User: A phenylalanine on one helix lies amid the binding site of this target, an HTH luxR-type domain-containing protein from Rathayibacter. How does an 87-residue minibinder sit around it?

Target: MPDNERFALTVVDGLSIERAALLALLSAALPQFPAADEASSDADTVALVDLDRVAPDEVTATLAELTSRYRGVVALSASNALESIRAVLRSDCAAFVWKGDDPGELVAAIVSVGSGRPWISETARRRFLSAGADRRPVLSPQESRVMRSYGAGAAVKTVALEMRIAEHTVRTYIKRIKTKYLEAGVTLESRVDFYRHLDGHDVARRNGGDRMRSALKEPVGHQGGDTAA

Starting binder: SEEEKAELAKKLFQRLLYKFNQLMDQAADPESDPNENFAQAEYLLRETKKFKKKYDNPDFRVLYLIIQQFKRDYKKYVAKLKKKKQQ

Predicted structure:
Amino acid sequence: MPDNERFALTVVDGLSIERAALLALLSAALPQFPAADEASSDADTVALVDLDRVAPDEVTATLAELTSRYRGVVALSASNALESIRAVLRSDCAAFVWKGDDPGELVAAIVSVGSGRPWISETARRRFLSAGADRRPVLSPQESRVMRSYGAGAAVKTVALEMRIAEHTVRTYIKRIKTKYLEAGVTLESRVDFYRHLDGHDVARRNGGDRMRSALKEPVGHQGGDTAA
Amino acid sequence: SEEEKAELAKKLFQRLLYKFNQLMDQAADPESDPNENFAQAEYLLRETKKFKKKYDNPDFRVLYLIIQQFKRDYKKYVAKLKKKKQQ
């Protein structure tokens, strides 16, 4: 390890048993970075904070205070809330780790922020990357009906009959849907694209680590290679 | 206007995100050209850094950090592939 700098570790505001358990695990995994004591300065200490113990409306202020005070901050959370990820990564000396990550992710985060580099765990990266695919525009009730039927494979004539409207009107709705999705950064070129973006697309919603895509039988009409896994 | 600027930033972010997802899929293919993949990663870093400075949208910063981590991970992946092909 080419790192010549040493720093201490502390756990902020944890329950006594949780703090002791976490520090014991870290002492075993990172013996070169001891638990902070009375001689340790905050500027030479990396702090671990459990965001699940911080009130949601205090997260940003808490992170700002900790990052101004400590050498680095590793924020732990049981959730992958996008706002928490954004808040943590505003600082160059902070890392976000999901509590369900492999313990090696925590070790990497500590080493990274202690070296002046932010870190984001693999699971949090996948969550962030897939969230862009969930930016569905608000469709009118009629547009939603067209989206569901047309995306499920119904011909324009069939949709028109179901809705008791002209085929021209259905095509107008299809154009409006395309425009709304394009404004949200999503291009709907083919019917397969409509299918991929149906409401309740928990059929691998979300894209990225997308279990729905791995379960689907058909390839998308072109190289979707999308984030929904 | 500030509203128009914010909407443009969202669209630019989505384009970068789409291109980065394409890069990740492409880079996972062991037959892809590593030099092209690194060049694409460098291009995306430059564009993301530019927009990170220009727009008040924190998602550019998060994406920038993710691409940096990808580049480091990809370098290791390429090294493993070269080792396997030499066996």

Advisor: That residue is target F128, met by F13 from binder helix 1 and by D59, V62 and I66 from helix 3. Nearby, the target offers nonpolar L89, P118 and L129, along with charged R86, R90 and D92. Every structure and binding effect described here is computed, not measured. Each trial is compared with the parent, the best design so far.

User: The first trial pairs L17V with R61Q. In helix 1, L17 rests on target L129 and G132. In helix 3, R61 touches target L89 and R90, hydrogen-bonds to the L89 and S91 backbones, and forms a salt bridge with D92. What happens?

Advisor: Predicted binding is stronger, and this design becomes the parent. V17 meets target G132 and A133, while Q61 hydrogen-bonds to D92 and the L89 backbone. The binder shifts, losing contacts from its K11, Q14 and M24. Shorter side chains may let it settle better, but neither substitution can be credited alone.

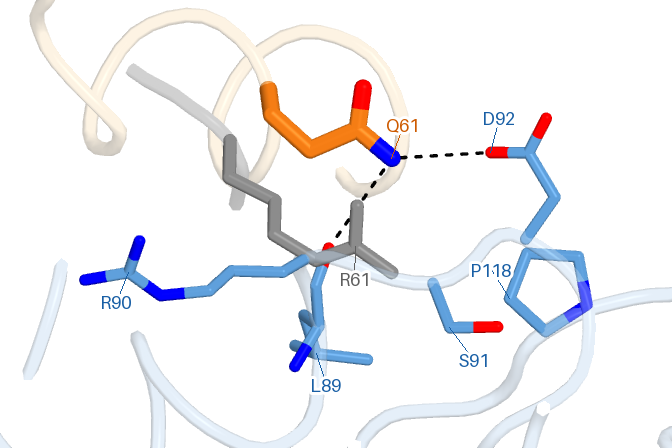
R61Q beside target L89, R90, S91 and D92, with the old side chain gray, the new one orange and target residues blue. These views use one predicted model apiece and draw its polar contacts as dashes; the description keeps to bonds found in a majority of the models.

User: What about R15E in helix 1, where R15 has no lasting target contact?

Advisor: The variant is predicted to bind more tightly, so E15 is carried forward. The binder shifts, though E15 finds no steady partner either. A negative charge may suit this arginine-rich site, but no direct contact explains the gain.

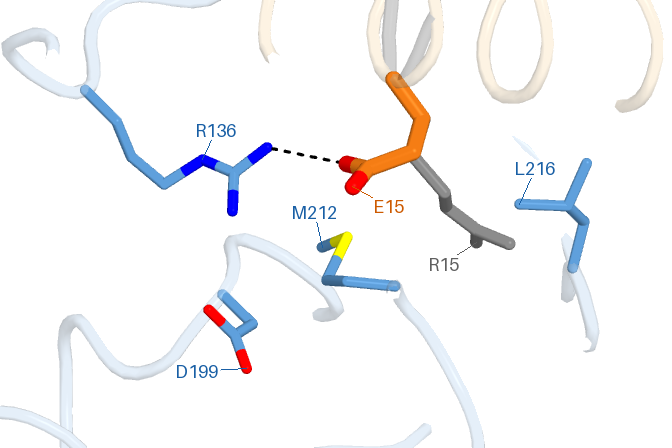
R15E near target R136, D199, M212 and L216, with the old binder overlaid on the new pose.

User: And K11Q with E15V? Neither helix 1 residue holds onto the target in the parent.

Advisor: The pair is expected to hurt and is dropped. The binder moves, with neither new residue engaged. Losing the negative charge at 15 could matter, although K11Q may contribute.

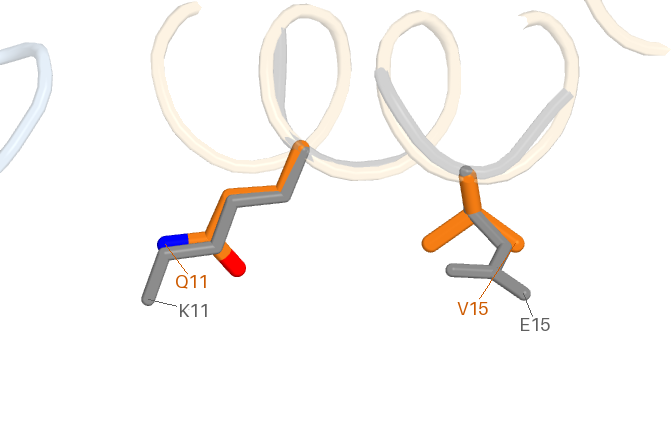
K11Q and E15V, with no target residue near enough to show.

User: In helix 3, L65 lies against target L89 and P118. What does L65V do?

Advisor: The predicted effect is positive, and V65 joins the parent. It sits against target P118 and W119, and as the binder adjusts, its P58 reaches target R86 and its V62 reaches I85. The smaller side chain probably lets the helix seat more snugly on this nonpolar patch.

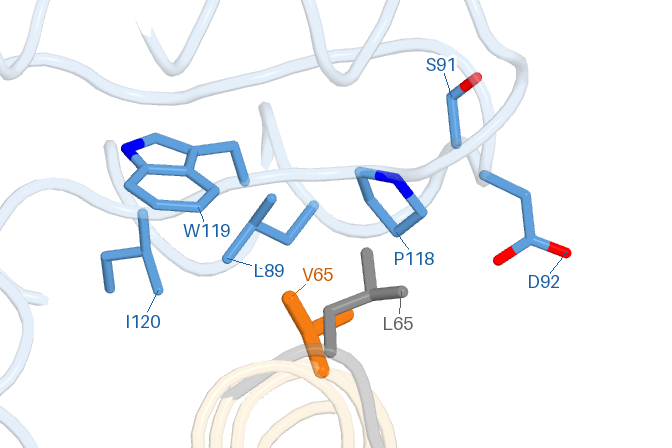
L65V among target L89, P118, W119 and I120.

User: Y43, in helix 2, leans on target M212. How does Y43E fare?

Advisor: Predicted binding is about the same, so the parent stays. The binder takes a different pose, with E43 lacking a stable partner. The ring's contact with methionine appears dispensable.

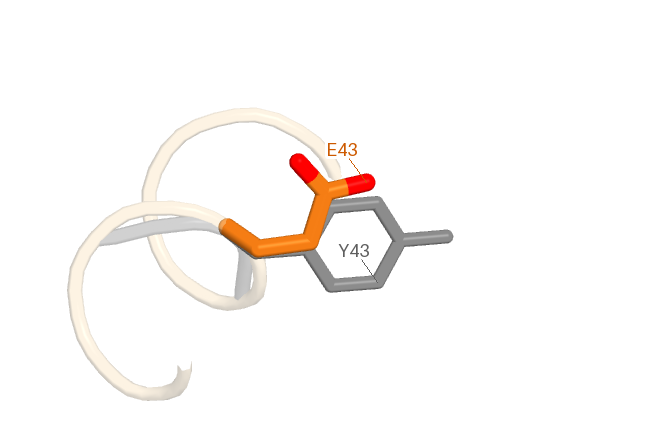
Y43E, with no target residue in drawing range.

User: R72, in helix 3, sits close to another positive charge, target R117. What follows from R72Y?

Advisor: The predicted effect is neutral, and R72 remains. Tyrosine lies against R117 in a different binding pose. Removing a repulsion can help in principle, and the contacts do not show why it brings nothing here.

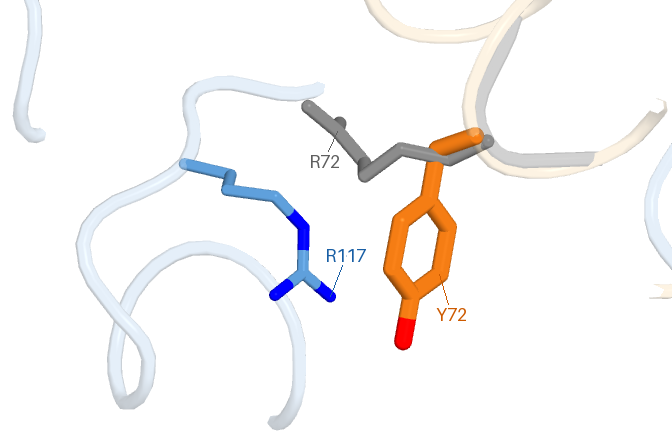
R72Y next to target R117.

User: In helix 1, Y18 touches target R136 and F20 touches L129. What if Y18H and F20L come together?

Advisor: Predicted binding hardly changes, and neither is kept. H18 has no regular partner and L20 only grazes L129, but binder M24, D25 and A28 now reach target G208 and G209. These gains may offset the losses.

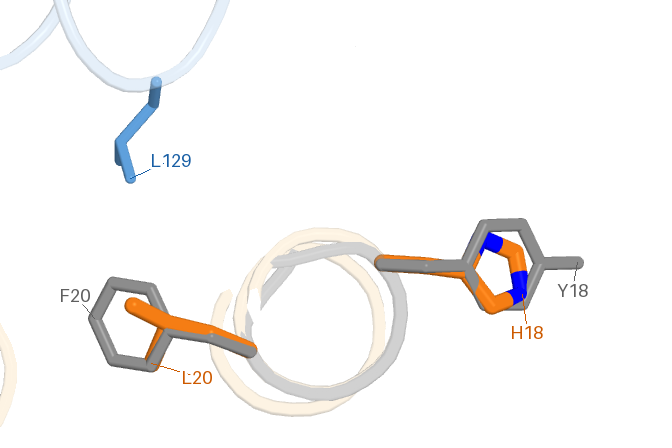
Y18H and F20L, shown with target L129.

User: D59, in helix 3, forms a salt bridge with target R86 and touches F128. What about D59L?

Advisor: Predicted binding is much weaker, so D59 stays. Leucine still touches F128, but the salt bridge is gone and the binder sits differently. Since leucine has a similar branched shape but no charge, pairing with R86 is probably what this position supplies.

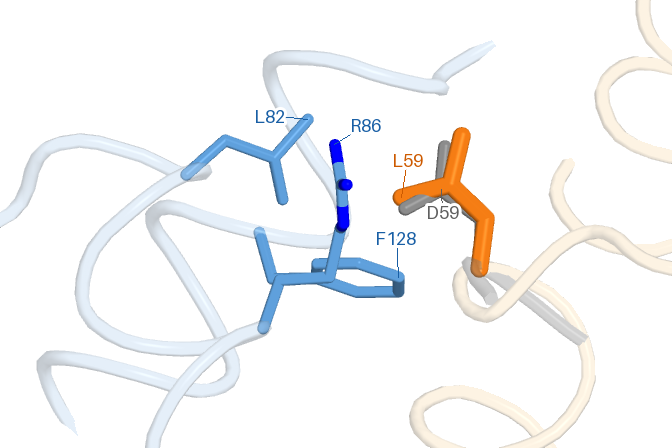
D59L with target L82, R86 and F128.

User: K5E and F13I both fall in helix 1. K5 has no steady partner, while F13 lies on target F128 and G132. The result?

Advisor: No real change in binding is predicted, and the parent stands. I13 loses those contacts and binder V62 leaves target L89, while binder M24 gains L129 and V65 gains I120. Repacking seems to compensate for the missing ring.

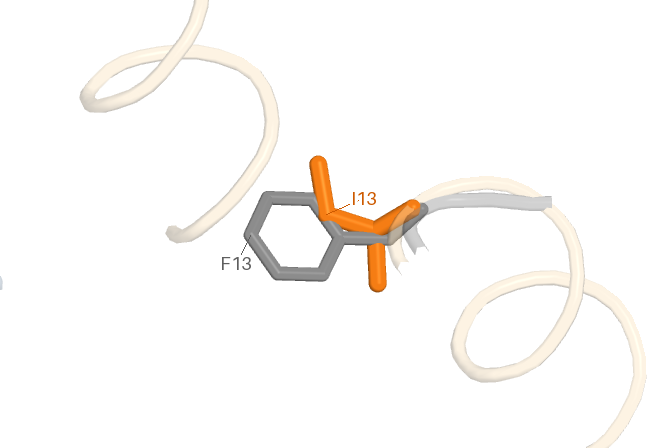
F13I, with no target residue close enough to appear.

User: Does L8F matter, given that L8 in helix 1 makes no consistent target contact?

Advisor: It is expected neither to help nor to hurt, and is set aside. Despite a shift in pose, the larger side chain finds nothing to hold on the target.

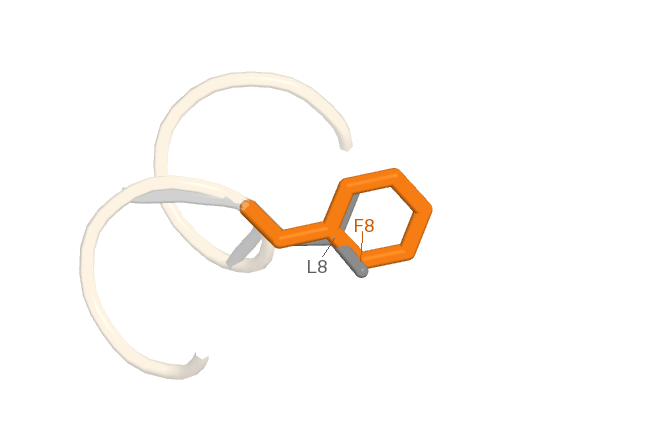
L8F, without any nearby target residue to draw.

User: K11, on the same helix, also lacks a partner. How about K11R?

Advisor: Predicted binding stays level, so K11 is retained. Arginine preserves the charge and remains unengaged. Binder Q14 picks up a hydrogen bond to the target D134 backbone, apparently without net benefit.

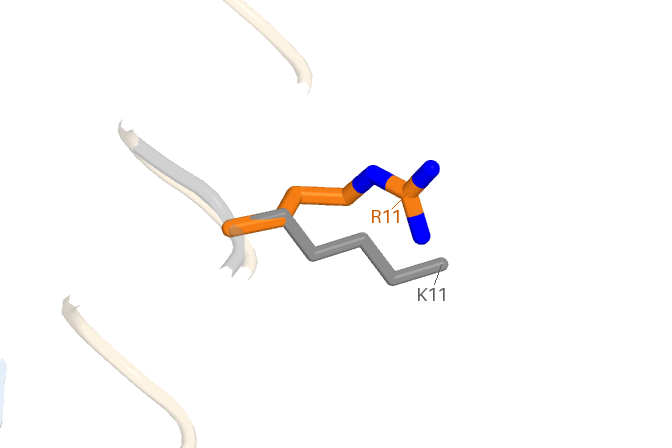
K11R, with the target too distant to show.

User: Neither L12 in helix 1 nor F51 in helix 2 steadily touches the target. What do L12E and F51L do together?

Advisor: The variant is predicted to bind about as tightly as the parent, which it does not replace. Its pose differs, but both positions still lack stable target contacts, which may explain the tolerance.

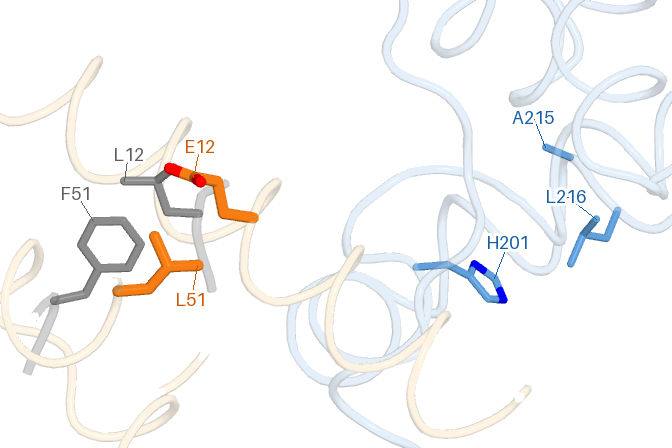
L12E and F51L, shown with target H201, A215 and L216.

User: In the current parent, E15 forms a salt bridge with target R136 and touches M212 and the like-charged D199. D59 still meets R86 and F128. What about E15H with D59Q?

Advisor: This variant is predicted to bind more weakly, and both acids stay. In a changed pose, H15 has no steady contact and Q59 keeps only F128. The lost salt bridges are a likely cause, though this trial cannot apportion the effect.

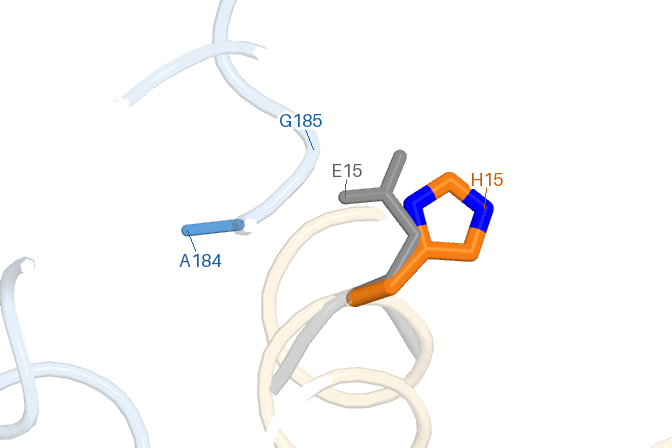
E15H with target A184 and G185.

User: What does F51Y do by itself, at that helix 2 position with no target partner?

Advisor: Predicted binding is essentially unchanged, and F51 remains. The binder is placed differently, but the added hydroxyl finds no lasting interaction with the target.

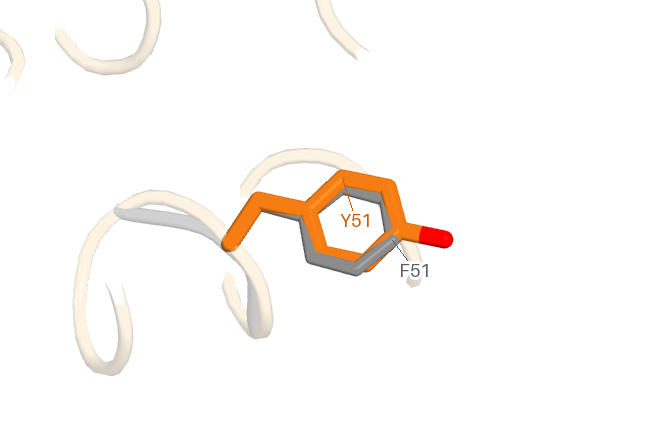
F51Y, with no target residue near enough to include.

User: E47 in helix 2 has no stable target contact, while V62 in helix 3 nestles against target I85, L89 and F128. How do E47Y and V62E fare?

Advisor: The predicted effect is negative, so the parent is kept. Y47 stays unengaged. In a different pose, E62 forms salt bridges with target R86 and R90 and still touches L89 and F128, but loses I85. Placing a charge against nonpolar residues may cost more than the bridges return, although E47Y is not ruled out.

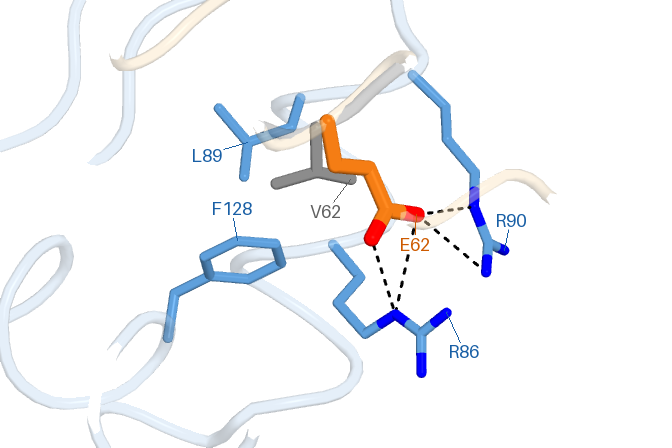
V62E among target R86, L89, R90 and F128.

User: L16, in helix 1, rests against target M212. What comes of L16F?

Advisor: The prediction is for similar binding, and L16 stays. The binder shifts and F16 makes no steady contact, again suggesting that an individual contact with M212 counts for little.

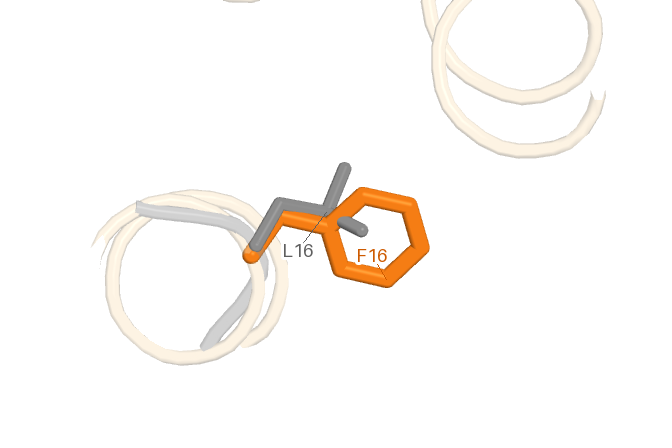
L16F, with no target residue within drawing distance.

User: In helix 3, P58 touches target R86, and V62 touches I85, L89 and F128. What happens with P58Q and V62W?

Advisor: They are expected to hurt badly, and both are discarded. Q58 loses R86. W62 spreads over target L89, P118, I120 and F128 and hydrogen-bonds to the L89 backbone, with the binder repositioned. Tryptophan may be too bulky for the helix to seat as before, but losing proline could also matter.

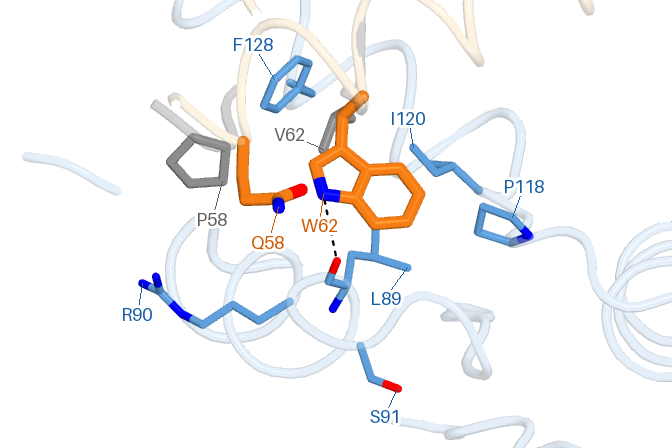
V62W and P58Q with target L89, P118, I120 and F128.

User: In helix 1, N21 has no regular partner and M24 just brushes target L129. What about N21W with M24Y?

Advisor: Predicted binding is weaker, and the parent stands. W21 lies on target L129, while Y24 reaches G209, M212, R213 and L216. The added contacts do not explain the loss, though the large rings may favor this different pose at the expense of a better fit.

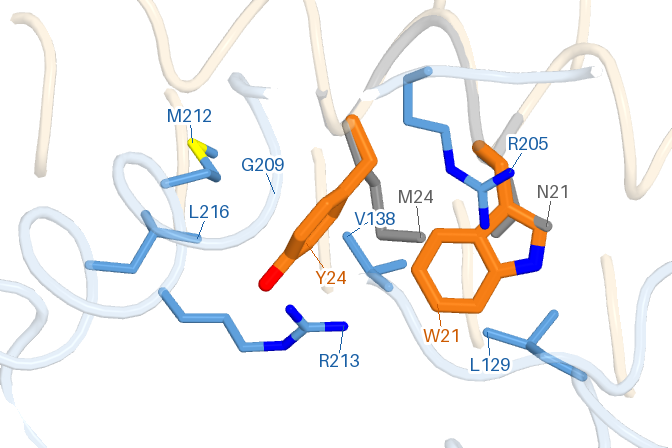
N21W and M24Y with target L129, G209, M212, R213 and L216.

User: Which design ranks best overall?

Advisor: The one carrying R15E, L17V, R61Q and L65V. It is predicted to bind far more tightly than the start, and its interface is modelled with confidence.

Its sequence: SEEEKAELAKKLFQELVYKFNQLMDQAADPESDPNENFAQAEYLLRETKKFKKKYDNPDFQVLYVIIQQFKRDYKKYVAKLKKKKQQ

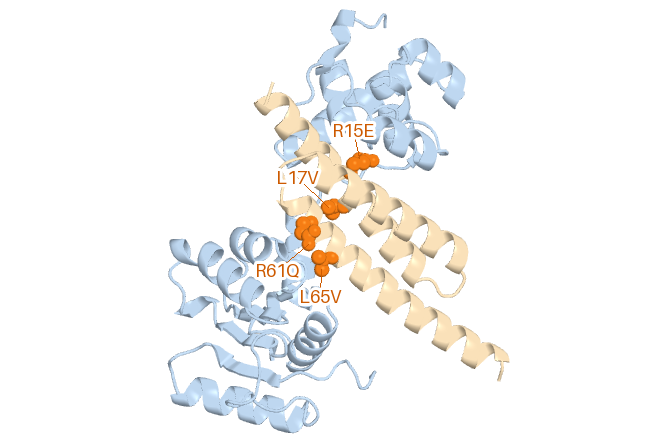
The whole final complex, with the target pale blue, the binder pale orange and side chains that differ from the start as orange spheres.

User: What does this target want from a binder?

Advisor: The predictions favor compact nonpolar side chains along helix 3: V62 against target I85, L89 and F128, and valine over leucine at 65, against P118 and W119. Beside them, an acid at 59 facing target R86 has the clearest support. Binder Q61 hydrogen-bonds to L89 and D92, I66 covers R125, F128 and L129, and Q69 bonds to the I120 backbone, though no trial isolates these roles.

On helix 1, the predictions favor glutamate at 15, within reach of target R136, and accommodate a small nonpolar residue at 17, against L129, G132 and A133. The substitutions tried at binder 13, 16, 18, 20, 43 and 72 make little predicted difference.

They argue against removing the acids and, on the evidence of paired substitutions only, against charge or bulk at 62 and large rings at 21 and 24. Overall, they favor a close nonpolar fit around target F128, flanked by acids that meet the target's arginines.